Mutating a helical minibinder against a bacterial HD domain-containing protein

The target was a bacterial HD domain-containing protein, possibly represented here by a single domain.

Target sequence: MALYRAMTFTVQDAVRIATQAHDGQLDKAGKPYIGHPVRVMNRVSGDYERMAAVLHDVIEDTPVTAEDLLAQGCPPRVVTAVVALSKEPGEPQADYIARVAADPIAVVVKRADIADNFSPPRFDVLDEATQHRLRGKYGEALRLLDVLARS

The site was made up mostly of loops, including target Asp23, Gly24 and Lys28, the stretch from Ile59 to Thr65, and the stretch from Lys87 to Gly90. Target helices contributed Asp68, His132, Arg133 and Lys137. The binder was a 67-residue miniprotein that faced this surface with two helices.

Starting binder sequence: MEELYKLIRFFRENRREVYNMRQEEKRRNGKNSKLYSILESILRILGAILAILNEIEEILEEIEEEQ

A model of the two together, with the target as the first chain:
């Protein structure tokens, strides 16, 4: 059973892990937080990209670790991308984006993540000061991704 | 800002420890255990604290960038 499951880890397995890890978390509109990772997953193609997309906040926002993901059968290539996407407290934004830009799966996921953050249901409910700040942050992140990922 | 980063790391570490305790309790006594329920409640509180601290971090980084 466990060996068979480990050999056939699916996007559905990644969704289950992310849903369980984010259980009880709410977004700013009071909706289940899992909606964001699922929407990001639906913006990307490819099984590994979809797995990384739905898992992209699991290490950053939940107690689940890279080791836990590996133990549950998540492909190491996907875990590497999720780790790249997980910002540490106090990490400079430029260093974080450079790490993401070096991982082809992480780049695809990060662009989709920013796109969801700009979506009207998420962005329009924020106050004007937060909107102004995030436009600057996301604009700079996209600019750096364009420059660094072209190589 | 260093004090805020230390505080975030402190609560992340505590959340991980409580999570490990909950998983061990689940393995030994199942999800219907009273101790499991208590640990789950503590995890929700730690999660809420971290959500607030992360928002404070973003606001303070914005203020520093404007200066």
């Amino acid at each position: 059973m466990a060996l068979y499951r480990a050999m056939t880890f699916t996007v559905q397995d990644a969704v289950r892990i992310a849903t369980q890890a984010h259980d009880g978390q709410l977004d700013k509109a009071g909706k289940p937080y899992i909606g964001h990772p699922v929407r990001v997953m639906n913006r990307v193609s490819g099984d590994y990209e979809r797995m990384a997309a739905v898992l992209h906040d699991v290490i950053e926002d939940t107690p689940v670790t890279a080791e836990d993901l590996l133990a549950q059968g998540c492909p190491p290539r996907v875990v590497t991308a999720v780790v790249a996407l997980s910002k540490e407290p106090g990490e400079p934004q430029a260093d974080y984006i450079a790490r993401v830009a070096a991982d082809p799966i992480a780049v695809v996921v990060k662009r989709a993540d920013i796109a969801d953050n700009f979506s009207p249901p998420r962005f329009d409910v924020l106050d004007e000061a937060t909107q102004h700040r995030l436009r600057g942050k996301y604009g700079e992140a996209l600019r750096l991704l364009d420059v660094l990922a072209r190589s | 800002m260093e004090e805020l980063y230390k505080l975030i790391r402190f609560f992340r570490e505590n959340r991980r420890e409580v999570y490990n305790m909950r998983q061990e309790e689940k393995r030994r006594n199942g999800k219907n255990s009273k101790l499991y329920s208590i640990l789950e409640s503590i995890l929700r509180i730690l999660g809420a604290i971290l959500a607030i601290l992360n928002e404070i971090e973003e606001i303070l980084e914005e203020i520093e960038e404007e200066q």

All structures and binding outcomes described here were computed, and none was measured. Each step was compared with the parent sequence, meaning the best design up to that point.

1. The R15M variant was built from the starting sequence and was predicted to be a far weaker binder. In helix 1 of the binder, Arg15 had hydrogen-bonded to the backbone of target Asp61 and Thr62 while resting against Thr62 and Pro63. With methionine, no reliable binding arrangement emerged. Methionine is long and flexible but lacks arginine's hydrogen-bond donors, which probably helped anchor the helix to this loop. Arg15 was retained.

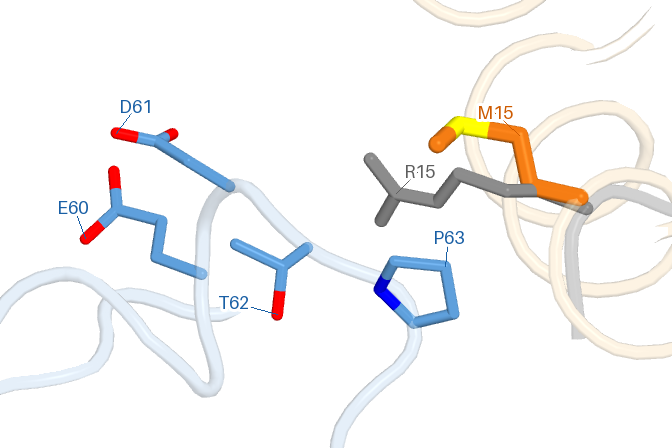
R15M beside target Glu60, Asp61, Thr62 and Pro63, with the old side chain in gray, the new one in orange and target residues in blue. Here and below, any dashes link polar atoms that lie close in one sampled model; the text follows the consensus of the predictions, so the two can differ.

2. R15E was likely to be detrimental to binding. Binder Glu15 still lay against target Pro63, but the backbone hydrogen bonds and the contact with Thr62 were gone. A carboxylate cannot donate hydrogen bonds to backbone carbonyls, and its charge is poorly suited to a loop carrying Glu60 and Asp61. The mutation was discarded.

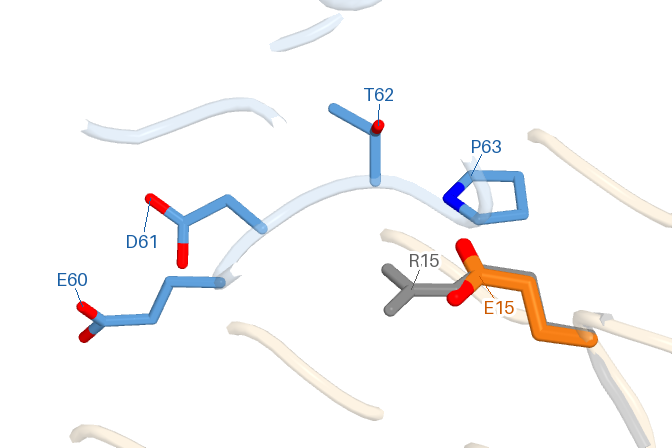
R15E with target Glu60, Asp61, Thr62 and Pro63.

3. For R16H, the predicted outcome was a loss of affinity. Binder Arg16, also in helix 1, had hydrogen-bonded to the backbone of target Pro63, leaned on Thr65 and formed a salt bridge with Asp68. Histidine kept only the hydrogen bond. Being shorter and mostly uncharged, it apparently could not replace arginine's reach toward Asp68, and the parent sequence stood.

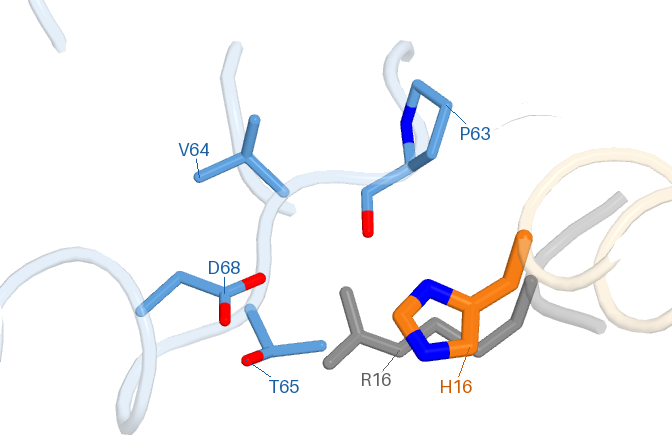
R16H with target Pro63, Val64, Thr65 and Asp68.

4. F11L strengthened predicted binding. Neither phenylalanine nor leucine at this helix 1 position made a persistent contact with the target, so the contacts did not explain the gain. An indirect effect on the packing of the binder's own helices was one possibility. F11L was incorporated into the parent sequence.

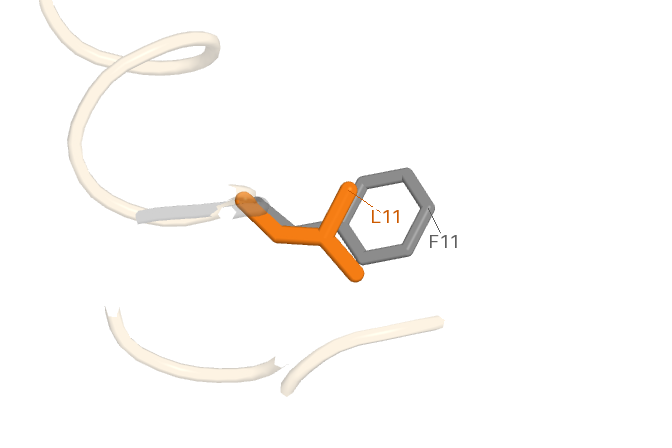
F11L, with no target residue near enough to be drawn.

5. When R15E was introduced into the new parent, the modelled interaction was greatly weakened. Binder Glu15 again kept only the contact with target Pro63. This time the losses spread along helix 1: binder Arg9 and Arg12 both left target Pro89, and Arg12 lost its salt bridge with Glu88. This suggested that the hold of Arg15 on one loop also steadied the helix against another. The variant was dropped.

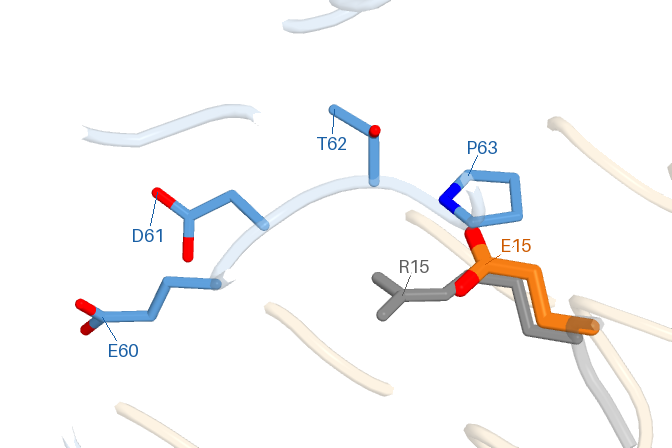
R15E in the Leu11 background, with target Glu60, Asp61, Thr62 and Pro63.

6. The N54K variant was predicted to bind more strongly than its parent. In helix 2, binder Asn54 had only grazed target Asp61, whereas Lys54 formed salt bridges with Glu60 and Asp61. A longer, positively charged side chain evidently suited this acidic loop, which the binder now engaged from both helices. The parent sequence became F11L/N54K.

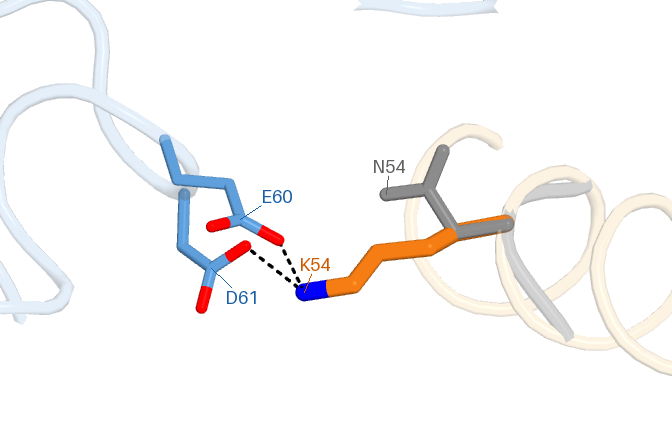
N54K with target Glu60 and Asp61.

7. E58D was expected to be neutral for binding. Binder Glu58, in helix 2, formed a salt bridge with target Lys137, and aspartate did the same. The flexible lysine could presumably accommodate a partner shorter by one methylene group. With no gain, Glu58 was kept.

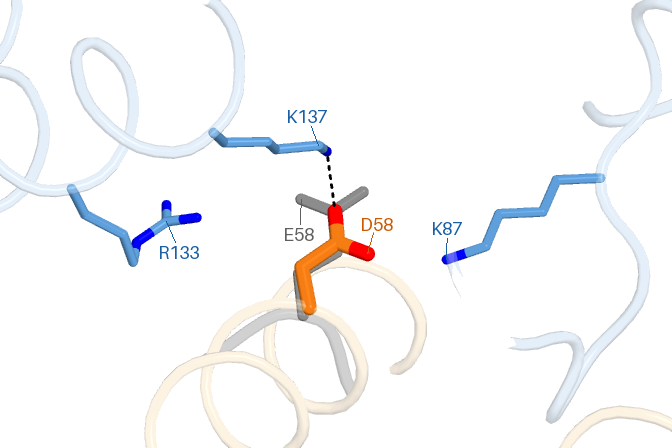
E58D with target Lys87, Arg133 and Lys137.

8. E58Q also produced no appreciable change in predicted affinity. The salt bridge from binder position 58 to target Lys137 gave way to a marginal contact with the neutral amide. That ion pair therefore seemed to contribute little on balance, as is common when surface charges are also well solvated by water. The parent was unchanged.

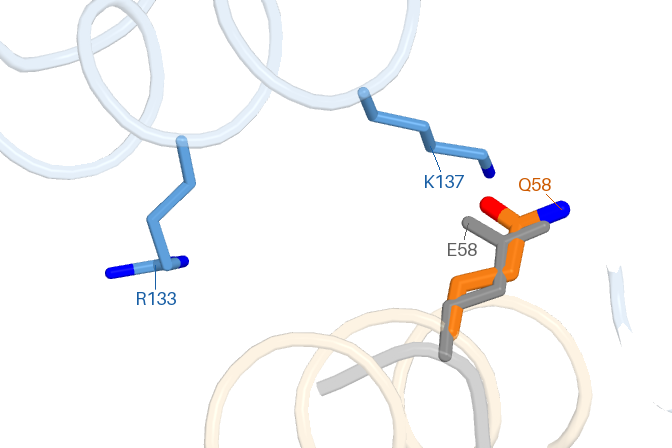
E58Q with target Arg133 and Lys137.

9. R12K left computed binding about the same. Binder Arg12, in helix 1, had paired with target Glu88 and lain against Pro89. Lysine instead hydrogen-bonded to the backbone of Glu60. The position lay within reach of two target loops, and the new contact may have offset those lost. Arg12 remained.

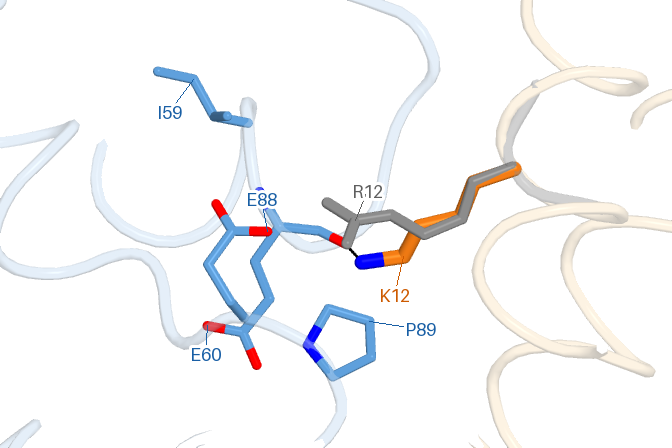
R12K with target Ile59, Glu60, Glu88 and Pro89.

10. In the E61D variant, the predicted interaction was preserved. Binder Glu61, in helix 2, had formed a salt bridge with target Lys87, but the shorter aspartate made no lasting contact with the target. The bridge thus appeared dispensable. The mutation offered no advantage and was not adopted.

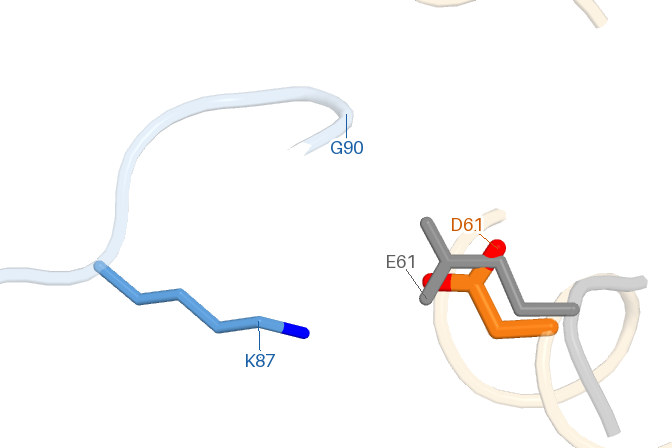
E61D with target Lys87 and Gly90.

11. The E62Y variant was modelled as a stronger binder than its parent. Near the end of helix 2, binder Glu62 had both lain against target Arg133 and formed a salt bridge with it. Tyrosine gave up the charge pairing but maintained the close contact. An aromatic ring offers arginine a broad surface and the possibility of a cation–π interaction, which may have outweighed the lost bridge. The parent sequence became F11L/N54K/E62Y.

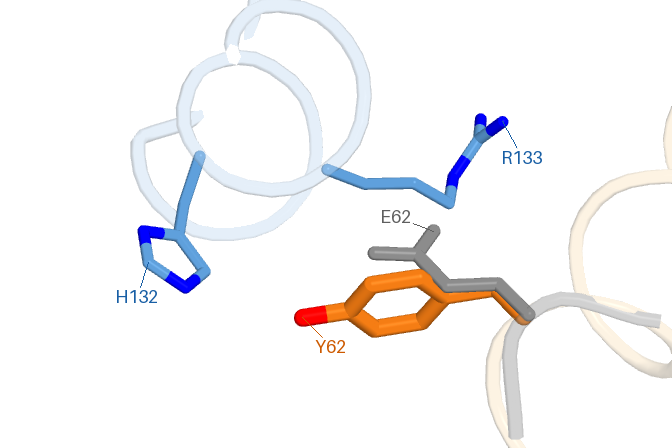
E62Y with target His132 and Arg133.

12. E55D was likely to be neutral for binding. In this parent, Glu55 of binder helix 2 formed salt bridges with target Lys28 and Arg133. Aspartate retained the bridge to Lys28 alone, which suggested that the additional reach to Arg133 was not essential. Glu55 stayed in place.

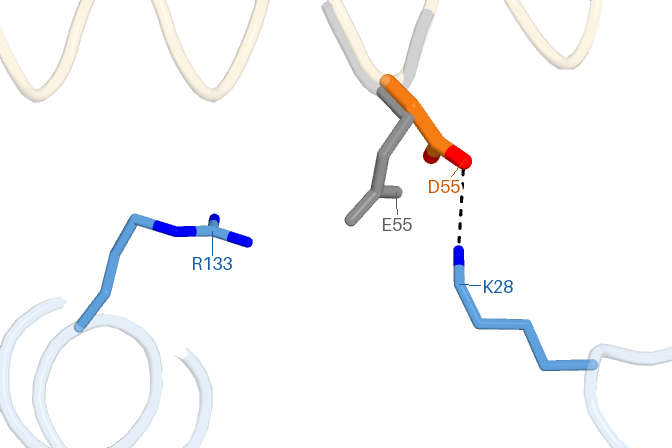
E55D with target Lys28 and Arg133.

13. For E58K, a loss of affinity was predicted. Binder Glu58, by now paired with target Arg133 as well as Lys137, was replaced by a positive charge close to Lys137. Binder Glu55 also lost its bridge to Arg133, although Lys54 gained contact with target Glu60. Since glutamine had been tolerated in step 8, repulsion was a likelier cause than the mere absence of an acid. The mutation was rejected.

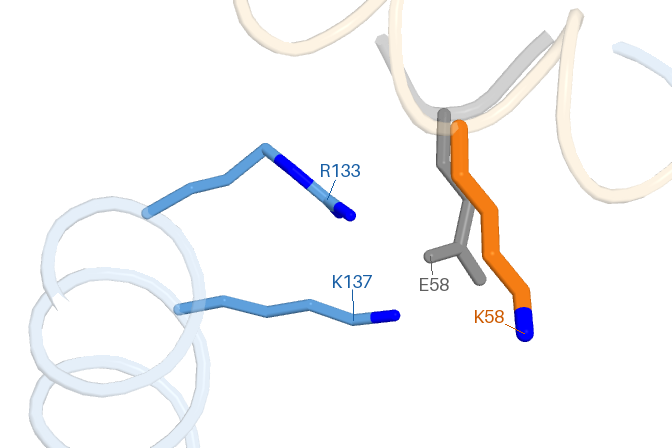
E58K with target Arg133 and Lys137.

14. E57Q left predicted binding essentially unchanged. Binder Glu57, in helix 2, had hydrogen-bonded to the backbone of target Gly90, while glutamine only brushed Pro89 and Gly90. Neither the charge nor the hydrogen bond seemed to matter much, and the parent was retained.

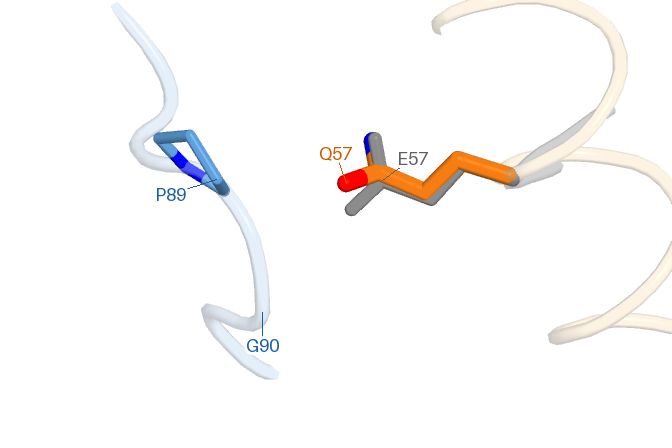
E57Q with target Pro89 and Gly90.

15. In the R16F variant, the modelled interaction was greatly weakened. Arginine's contacts with target Thr65, Asp68 and the Pro63 backbone were lost, and the binder shifted so that Phe16 rested on Asp61, Thr62 and Pro63. Binder Tyr19 gained hydrogen bonds to the backbone of target Gln20 and Ala21 and settled against Ala21, but binder Arg15 lost its backbone hydrogen bonds and its contact with Thr62. Together with R16H, this implied that a ring was a poor substitute for a long, charged hydrogen-bond donor. Arg16 was kept.

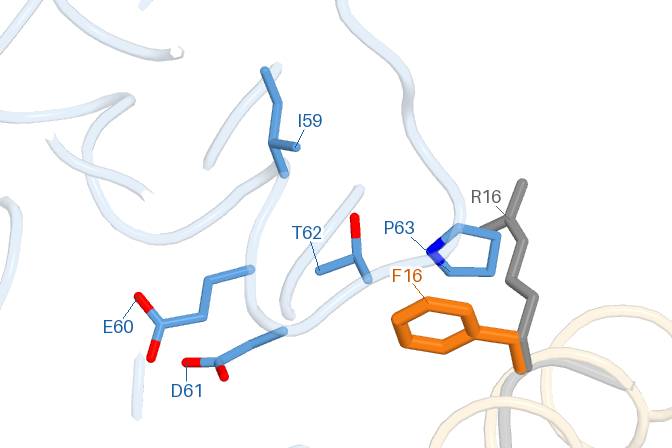
R16F with target Ile59 through Pro63, the old binder being superimposed on the new binding position.

16. The E55Y variant was predicted to be a far weaker binder than its parent. The mutation removed the carboxylate that had paired with target Lys28 and Arg133, and the binder could no longer be placed with confidence. Either the lost charge or the bulk of the ring could have been responsible. The benefit of tyrosine at binder position 62 did not extend to this other neighbor of Arg133, and the variant was discarded.

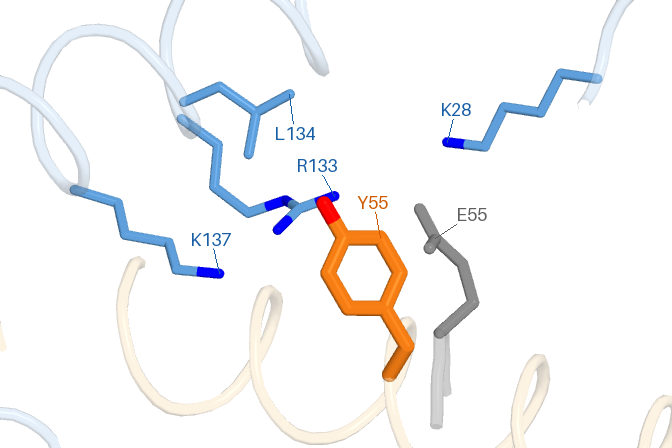
E55Y superimposed on the parent's binding position, with target Lys28, Arg133, Leu134 and Lys137.

17. R12K, now made in the parent containing Tyr62, was again expected to be neutral. As in step 9, binder position 12 exchanged its contacts with target Glu88 and Pro89 for a hydrogen bond to the Glu60 backbone. Either basic residue appeared to serve, and arginine was retained.

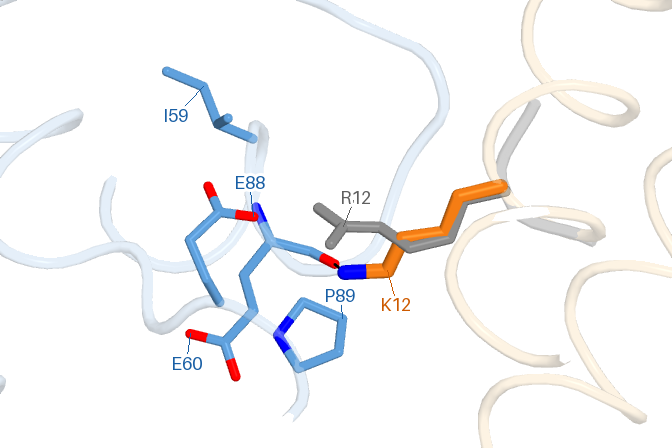
R12K in the Tyr62 background, with target Ile59, Glu60, Glu88 and Pro89.

18. For E55A, the predicted outcome was a large loss of affinity. Without the salt bridges from binder Glu55 to target Lys28 and Arg133, no dependable complex was obtained. Alanine adds no bulk, so crowding could not account for this loss. Because aspartate was tolerated while alanine and tyrosine were not, the likely requirement was a carboxylate able to reach Lys28. Glu55 was kept.

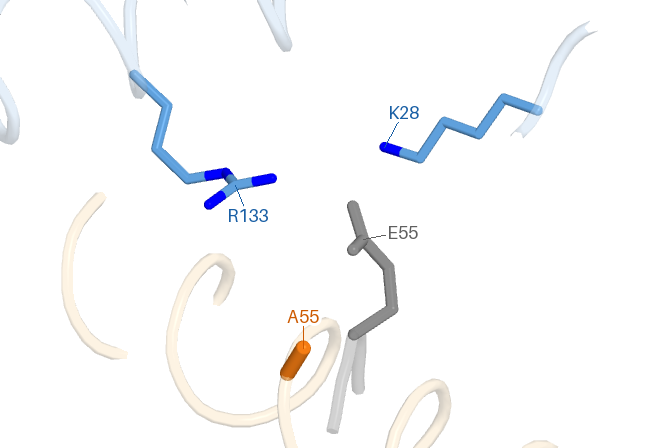
E55A superimposed on the parent's binding position, with target Lys28 and Arg133.

19. Y5L left computed binding about the same. Near the start of binder helix 1, leucine covered target Pro89 and Gly90 as tyrosine had, suggesting that a nonpolar surface sufficed. Nearby, binder Arg9 lost contact with Pro89, and Arg12 traded its Glu88 salt bridge for a hydrogen bond to the Glu60 backbone. The mutation was not carried forward.

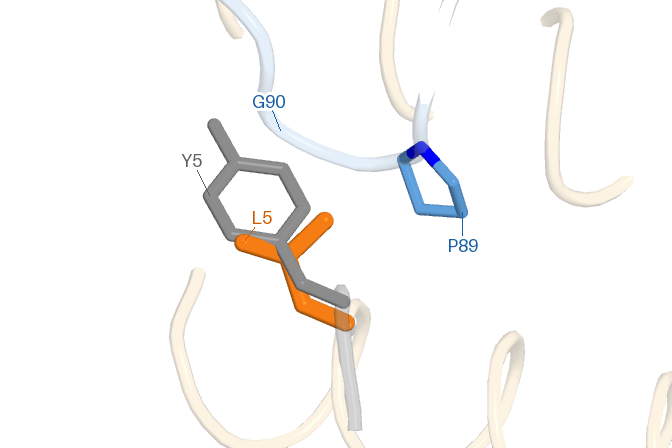
Y5L with target Pro89 and Gly90.

The best design overall was F11L/N54K/E62Y. It was predicted to bind far more strongly than the starting sequence, and its interface was modelled with confidence.

Final binder sequence: MEELYKLIRFLRENRREVYNMRQEEKRRNGKNSKLYSILESILRILGAILAILKEIEEILEYIEEEQ

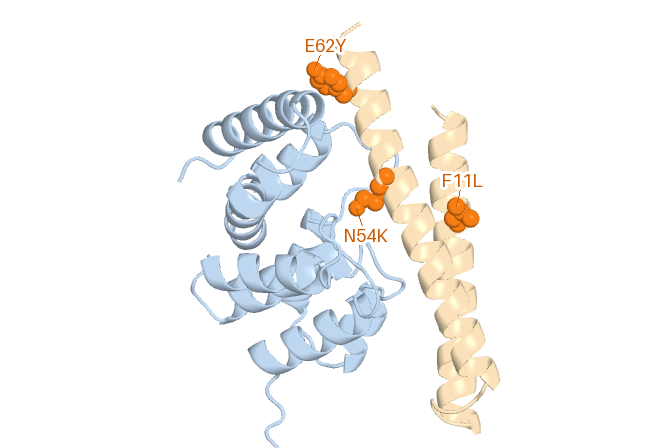
The final complex, with the target in pale blue, the binder in pale orange and the side chains that differ from the start as orange spheres.

Against this target, the predictions favored an interface anchored by binder positions 15, 16 and 55. Arginine was preferred at 15, where it bonded to the backbone of target Asp61 and Thr62, and at 16, where it reached the Pro63 backbone and Asp68. Position 55 needed an acid, either glutamate or aspartate, facing target Lys28. Predicted binding improved with lysine at 54 beside target Glu60 and Asp61, tyrosine at 62 against target Arg133, and leucine at 11, which made no steady target contact.

The predictions were more permissive at binder positions 5 (tyrosine or leucine), 12 (arginine or lysine), 57 (glutamate or glutamine), 58 (either acid or glutamine) and 61 (either acid). They disfavored methionine or glutamate at 15, histidine or phenylalanine at 16, removal of the carboxylate at 55, and a positive charge at 58 next to target Lys137.